The target is the protein MON2 homolog from Obtectomera.

Target sequence: MSALSAMLSRVFESSKNLDNVALHHLIDALCKLSNEAMELAYSNREPSLFAVAKLLETGLANMHRIEVMWRPITNHLLEVCQHPHIRMREWGVEAITYLVQAAFQYHHNNPHLVTEVCMNYVI

Starting nanobody binder, numbered sequentially along the chain: EVQLVESGGGLVQPGGSLRLSCAASGFLSGNGSAAWFRQAPGKEREGVSGIKTRDGSTYYADSVKGRFTISSDNAKNTVYLQMNSLRPEDTAVYYCARSLLRLANPLRPEDMSYWGKGTLVTVSS

This is the structural model for those sequences.
Amino acid sequence: MSALSAMLSRVFESSKNLDNVALHHLIDALCKLSNEAMELAYSNREPSLFAVAKLLETGLANMHRIEVMWRPITNHLLEVCQHPHIRMREWGVEAITYLVQAAFQYHHNNPHLVTEVCMNYVI
Amino acid sequence: EVQLVESGGGLVQPGGSLRLSCAASGFLSGNGSAAWFRQAPGKEREGVSGIKTRDGSTYYADSVKGRFTISSDNAKNTVYLQMNSLRPEDTAVYYCARSLLRLANPLRPEDMSYWGKGTLVTVSS
Repeated sequence: MSALSAMLSRVFESSKNLDNVALHHLIDALCKLSNEAMELAYSNREPSLFAVAKLLETGLANMHRIEVMWRPITNHLLEVCQHPHIRMREWGVEAITYLVQAAFQYHHNNPHLVTEVCMNYVI
Repeated sequence: EVQLVESGGGLVQPGGSLRLSCAASGFLSGNGSAAWFRQAPGKEREGVSGIKTRDGSTYYADSVKGRFTISSDNAKNTVYLQMNSLRPEDTAVYYCARSLLRLANPLRPEDMSYWGKGTLVTVSS
């Protein structure tokens, strides 16, 4: 894999430096890419992990502004959890579980913030 | 923040052995994969060996099967690559990488989330 792949990986790690508008555009682009992969997975035995993995990375990099990124990322991952392909569902569940664990670890001095973010957007 | 630090590279004669180590720091779940990649001058980065950290399943490029062995010590968050019967064509910078999610094929660089800075292995008489 080329220098382009390495540059793209740095973009997702550096997403913590984006302003909120740019971060939302990145998340939206990843969700669209994920939707394309899910559509292909209805007819494909080996679905692509890429978009789900990058949404997870983006969420992990932005725990300092969890209220900004949580709902767009987790709403999409919940759709992934409902996909008919078992591999997609497993990845969705793993990604959400990872995000929740990381959120509580990052905000260990204020776990109330994490529960409020989850509660305010689940209903 | 997750950081990967490789060690164990160096100069060795053909037929010799080296053991690379990759220590991870920071939060990593047990669900991902670890892998070694290498890049020789003028060549593309290629997958060498990978391991799924949860169940210990291992993967090898055909060019290294039977000569290299990947292993992990999950308690130390460390992955090893034992390289035996080294050849001049094994000369490269070796990179450790980790993914966050389970991978069907851990030798795809685009699926990796974290990368080490690399350690040079030179096989020369």

All structures and binding effects described here are computed rather than measured.

Should L28→T be made in the starting binder, the initial reference, recognition of the target is predicted to deteriorate sharply. L28, in CDR1, only grazes target Y98, yet the mutant cannot be placed on the target with confidence. So light a contact does not explain the loss, and leucine stays.

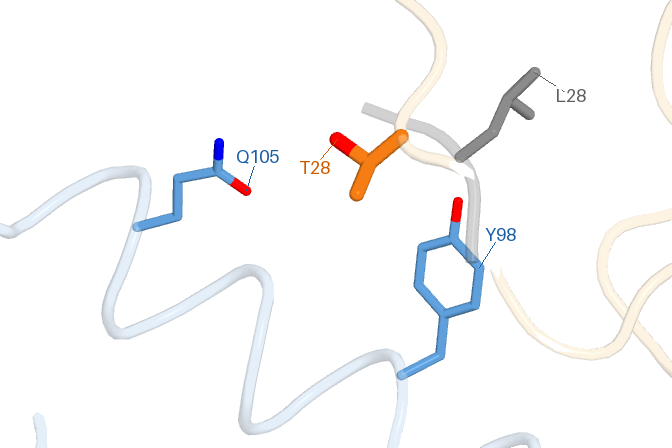
L28→T near target Y98 and Q105, with the old side chain in gray, the new in orange and target residues in blue. Each close-up shows one of several predicted models, with close polar atoms joined by dashes; the text counts only contacts that most of the models share.

When L28→P + L101→I + S113→T is introduced into the reference, predicted binding weakens. In the reference CDR3, L101 lies against target L49, A53, L56, E94 and A95, while S113 hydrogen-bonds to target E57. Branching near the backbone could disturb either contact, and proline could constrain CDR1, but the mutant yields no reliable complex to examine. It is set aside.

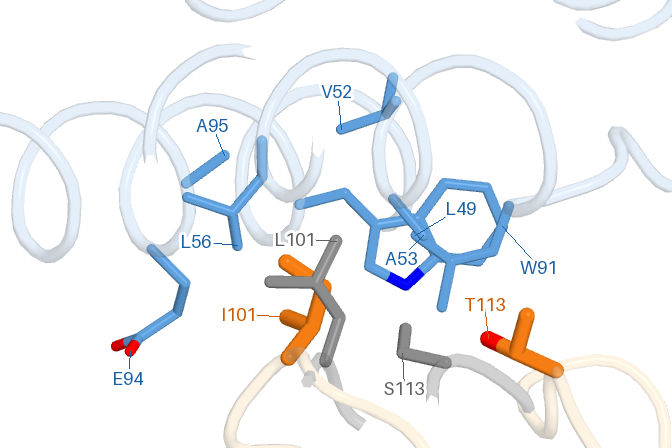
L101→I + S113→T, shown with target L49, A53, L56, W91 and E94.

The mutant R102→S has a higher predicted affinity than the reference. The CDR3 arginine forms salt bridges with target E90 and E94 and a backbone hydrogen bond to target W91. Serine keeps the latter and engages target E94 through both backbone and side-chain hydrogen bonds, suggesting that close fit matters more here than charge. In CDR1, L28 settles against target Y98 and Q101, while F27 loses its packing and S29 its hydrogen bond. This mutant becomes the reference.

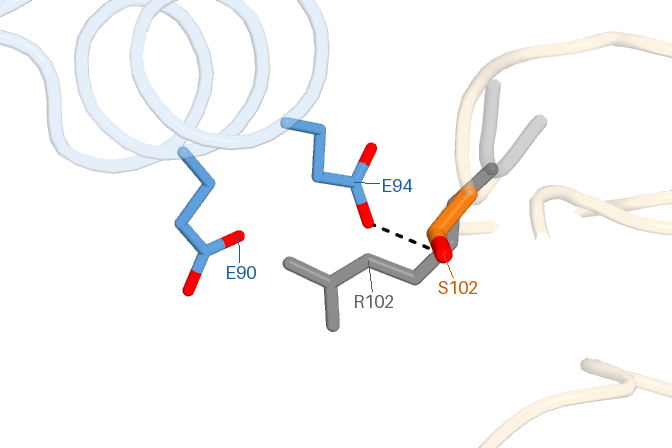
R102→S beside target E90 and E94.

F27→E + S99→T + L101→Y is expected to render the binder far less potent than the reference. Binder F27 and S99 only brush target Y98 and L49, respectively, whereas L101 sits among target L49, V52, A53, L56, W91, E94 and A95. Tyrosine may be too large and polar for this mostly nonpolar pocket, although no dependable pose emerges and its effect is not isolated. The reference stands.

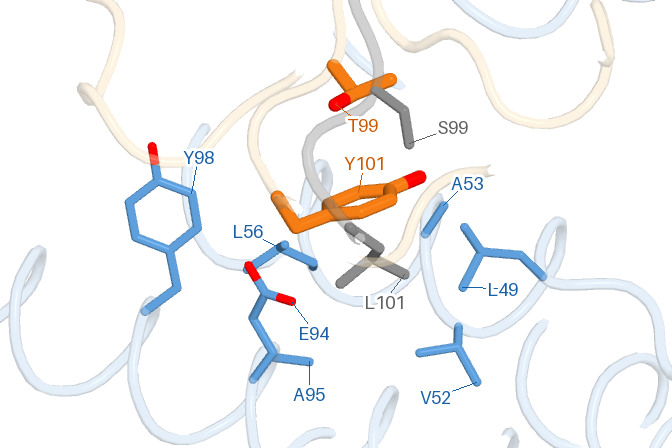
L101→Y + S99→T with target L49, V52, A53, L56 and Y98.

With L28→M + L100→M + Y114→N in place, the binder is modelled to bind far worse. Binder M28 still meets target Y98 but loses leucine's backbone hydrogen bond to it and the packing against target Q101 and A102. In CDR3, M100 trades target Y98 for E57, and position 114 remains peripheral. The binder also shifts, breaking the hydrogen bond from its S113 to target E57. Flexible methionines may brace target Y98 less well than leucines. None of these substitutions is kept.

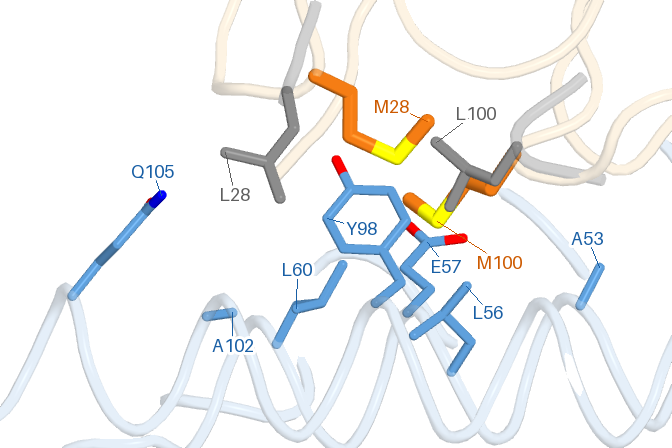
L100→M + L28→M with target L56, E57, Y98 and A102.

Should S99→V + L103→A be made, predicted recognition improves. Both lie in CDR3 near target L49: V99 adds a glancing contact with target A53, and A103 largely gives up leucine's packing against target L49. Binder L101 also leaves that residue, while S113 gains a hydrogen bond to target K54. Less bulk at 103 may let the loop seat better, though the pair is not separated here. Both are carried forward.

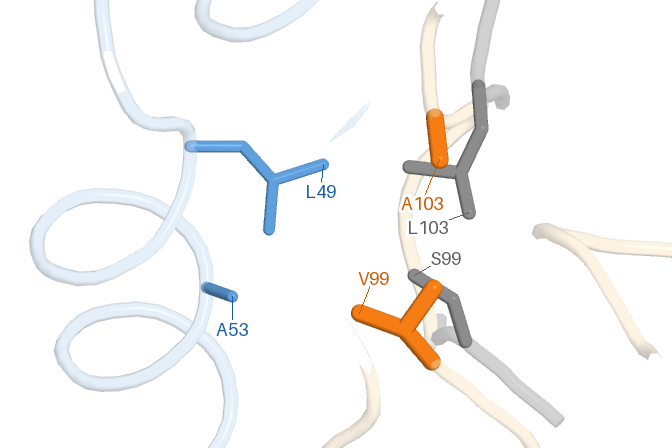
L103→A + S99→V beside target L49 and A53.

When L100→F + L101→Y + R108→E enters the reference, computed binding is greatly weakened. Binder L100 normally rests on target L56 and Y98, next to L101 in its pocket, and aromatic rings may overcrowd both sites. Binder E108 could also be repelled by target E46, which the arginine lightly touches. Without a trustworthy pose these remain inferences, and the mutant is discarded.

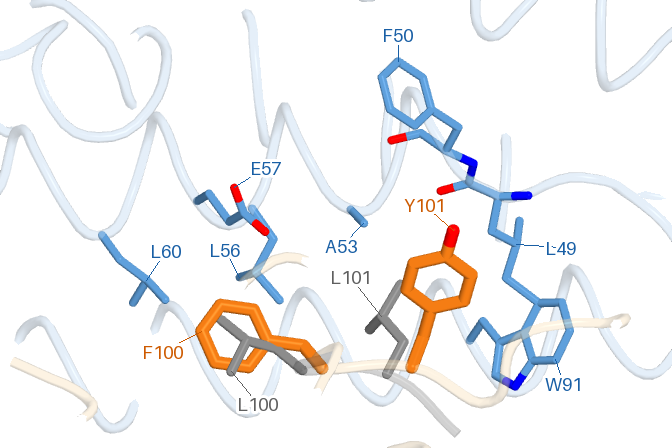
L101→Y + L100→F with target L49, A53, L56, L60 and W91.

The reversion S102→R lowers predicted affinity relative to the reference. Arginine retains the backbone hydrogen bonds to target W91 and E94 and replaces serine's side-chain hydrogen bond to the latter with a salt bridge and packing. The ion pair presumably fails to repay the cost of ordering and desolvating a long, charged side chain. Serine, now preferred in two backgrounds, stays.

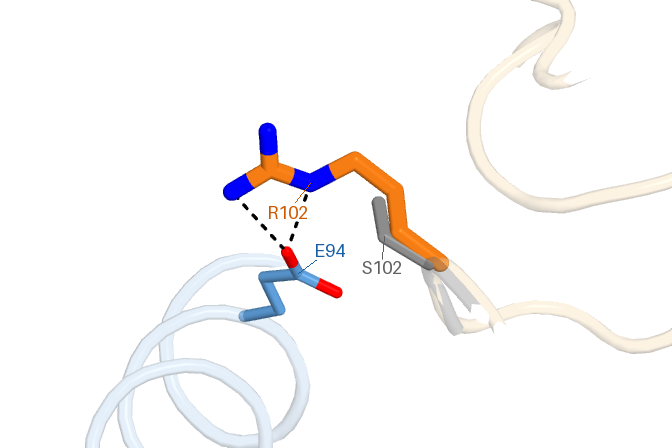
S102→R beside target E94.

K52→Y + A104→V + D111→E is predicted to make the binder more potent. In CDR3, A104 meets only target R87, whereas valine also reaches target E46 and W91, a plausible source of the gain. Position 52, in CDR2, has no stable contact before or after. Binder E111 gives up the aspartate's packing on target L49 and approaches the like-charged target E46, while framework R45 gains contact with target S2. All three substitutions pass into the reference, although each need not be helpful.

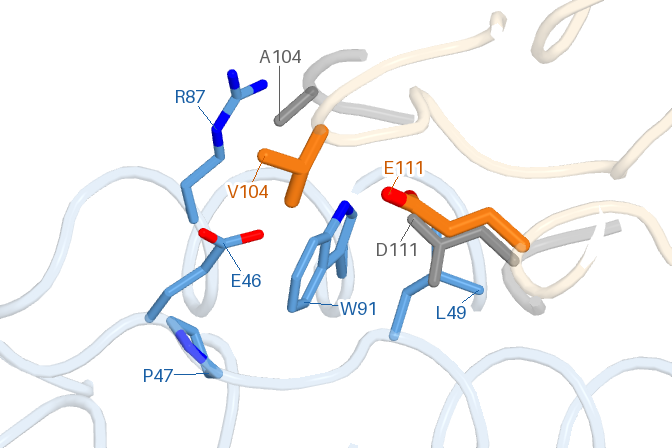
A104→V + D111→E with target E46, L49, R87 and W91.

With F27→I + N31→Y + V104→M in place, the binder is expected to bind better. In CDR1, N31 packs only against target Y98, but tyrosine spans target T97, Y98 and Q101 and hydrogen-bonds to the last. Binder I27 remains marginal, and M104 keeps valine's partners. Binder S102 and A103 gain backbone hydrogen bonds to target R87, and framework contact moves from target S2 to M1. Either the broad aromatic surface or a better-seated CDR3 could account for the gain. The mutant becomes the reference.

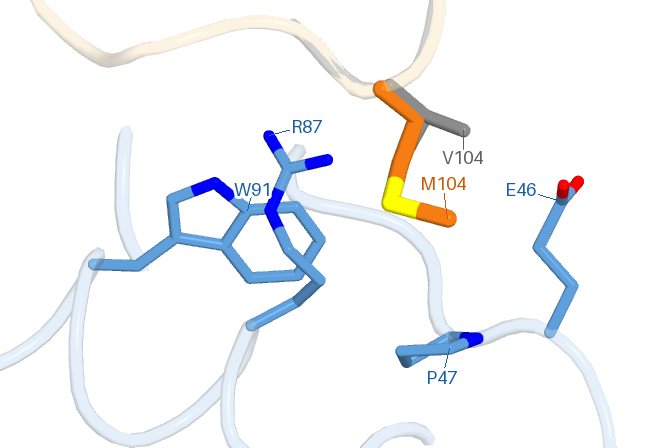
V104→M among target E46, P47, R87 and W91.

Should L28→S + L101→I + S113→N be made, modelled recognition deteriorates severely. Binder S28 holds target Y98 but no longer reaches target Q101 and A102, and N113 loses serine's hydrogen bonds to target S9, K54 and E57. Binder I101 keeps the same neighbours as leucine. The visible losses point toward 28 and 113, though a poorer fit at 101 cannot be excluded. The reference is retained.

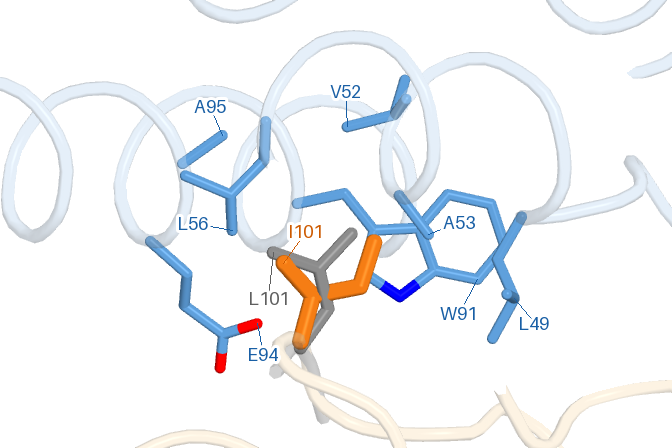
L101→I among target V52, A53, W91, E94 and A95.

When A103→V is introduced, predicted binding is weakened. Valine packs against target L49 but lacks alanine's backbone hydrogen bond to target R87, and binder L101 exchanges target W91 for L49. As with the earlier leucine at 103, extra nonpolar contact with target L49 accompanies the weaker design, suggesting that bulk here displaces the loop. Alanine is kept.

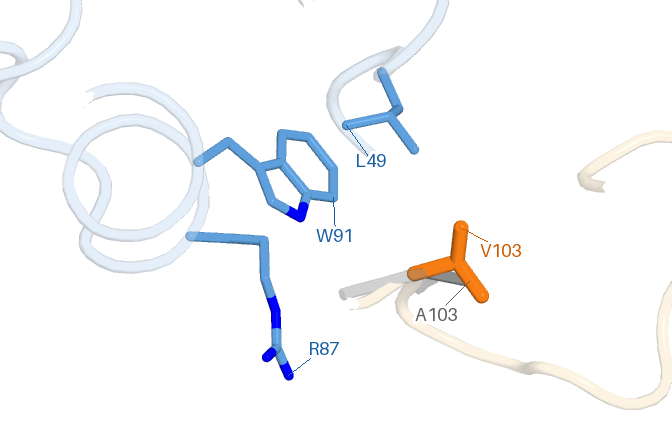
A103→V with target L49, R87 and W91.

The mutant L100→I + R108→Q + Y114→V has a much lower computed affinity than the reference. Binder I100 leaves target Y98 for A53 and E57, Q108 forfeits the salt bridge to target E46, and V114 loses tyrosine's packing against target E57. Binder L28, though unchanged, also loses its hold on target Y98 and Q101. With the losses spread over CDR1 and CDR3, no single substitution can be blamed, and none is adopted.

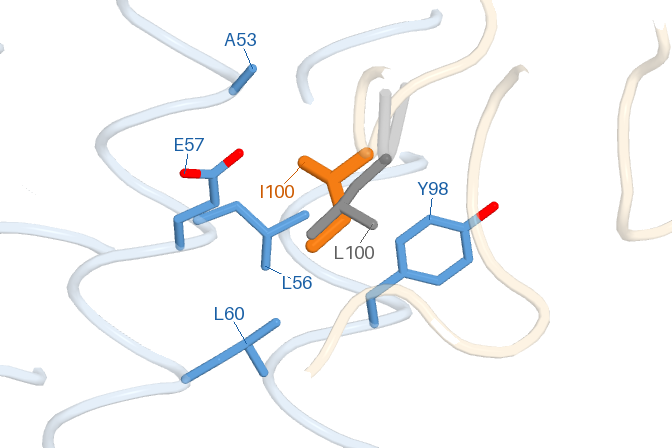
L100→I with target A53, L56, E57 and Y98.

L28→N + L100→V + M104→D is expected to leave the binder less potent. Binder N28 exchanges packing on target Q101 and A102 for a hydrogen bond to target Q105, while V100 keeps leucine's partners and adds target A53 and E57. Binder D104 forms a salt bridge with target R87 but lies near the acidic target E46, and A103 loses its backbone hydrogen bond. The new polar contacts appear not to offset the repulsion and lost packing. The reference is unchanged.

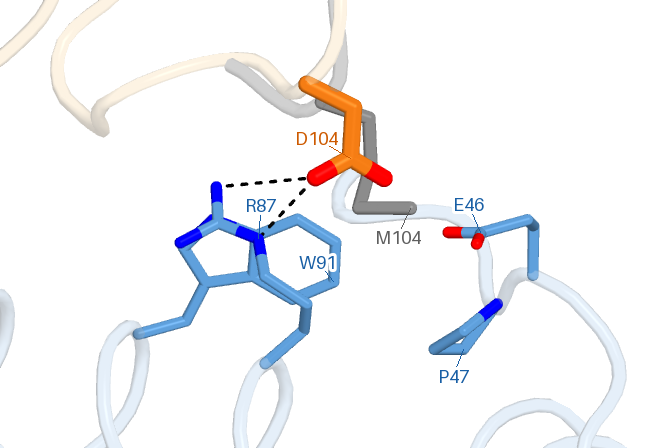
M104→D among target E46, P47, R87 and W91.

With L100→I + L101→F + S113→D in place, the binder is predicted to bind much worse. Binder F101 still occupies the pocket, adding target L56, but the pose moves and both I100 and L28 lose their packing on target Y98. Binder D113 replaces serine's hydrogen bonds with a salt bridge to target K54, at the price of approaching target E57. Both mutants carrying I100 loosen L28, which suggests, without proving, that side-chain shape at 100 helps position CDR1. The mutant is dropped.

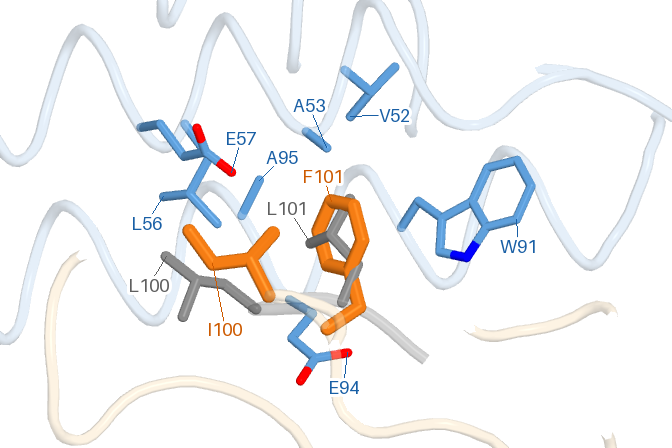
L101→F + L100→I with target V52, A53, L56, E57 and W91.

Should S102→W be made, recognition is predicted to deteriorate markedly. Tryptophan packs against target R87 and preserves the backbone hydrogen bonds to target W91 and E94. However, serine's side-chain bond to target E94 disappears, as do the backbone bonds from binder positions 102 and 103 to target R87. Like arginine, tryptophan seems too bulky for this closely bonded stretch, and serine is retained.

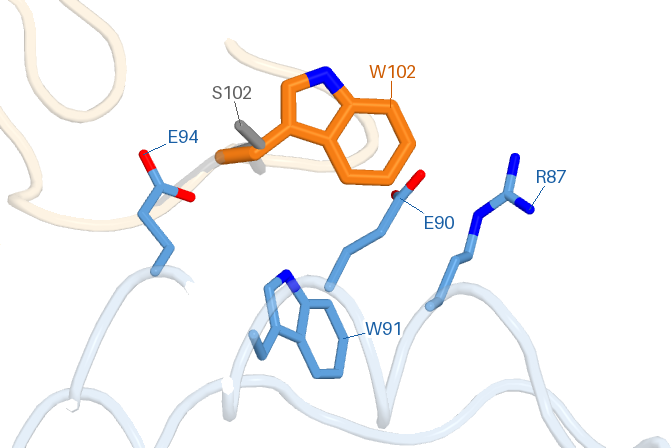
S102→W with target R87, E90, W91 and E94.

The best design overall carries F27→I + N31→Y + K52→Y + S99→V + R102→S + L103→A + A104→M + D111→E. Its interface is modelled with confidence, and it is predicted to bind far better than the starting nanobody.

Final sequence: EVQLVESGGGLVQPGGSLRLSCAASGILSGYGSAAWFRQAPGKEREGVSGIYTRDGSTYYADSVKGRFTISSDNAKNTVYLQMNSLRPEDTAVYYCARVLLSAMNPLRPEEMSYWGKGTLVTVSS

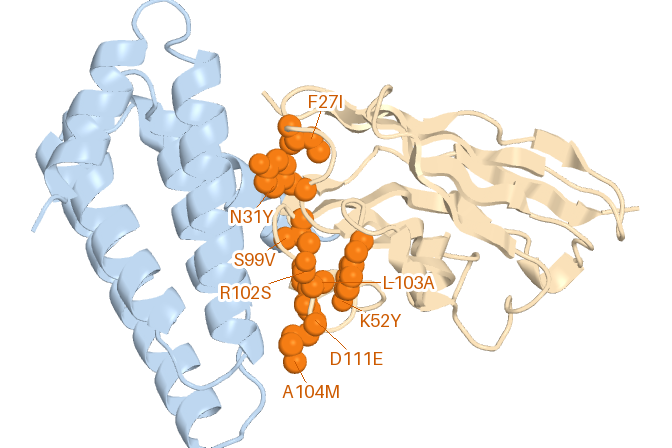
The final complex, with the target in pale blue, the binder in pale orange and side chains that differ from the start as orange spheres.

Against this target, the predictions favor a CDR3 with a nonpolar core followed by small residues. Binder L100 rests on target L56 and Y98, and L101 fills the pocket lined by target V52, A53, W91, E94 and A95. Serine at 102 and alanine at 103 allow backbone hydrogen bonds to target R87, W91 and E94, and both preferences are supported by single substitutions. So is leucine over threonine at 28 in CDR1, where L28 and Y31 together cover the target helix around Y98 and Q101.

Evidence from combined substitutions further favors a nonpolar side chain at 104 against target E46, R87 and W91, and a small, neutral hydroxyl at 113 between target K54 and E57. Binder R108 and Y114 support these through a salt bridge to target E46 and packing on target E57. The predictions disfavor bulk at 102 or 103 and polar replacements at 28. Less directly, they also disfavor aromatic or β-branched residues at 100 and 101, and acidic residues at 104, 108 or 113. A new salt bridge or added packing is not expected to help when it costs the fit and hydrogen bonding of the loop.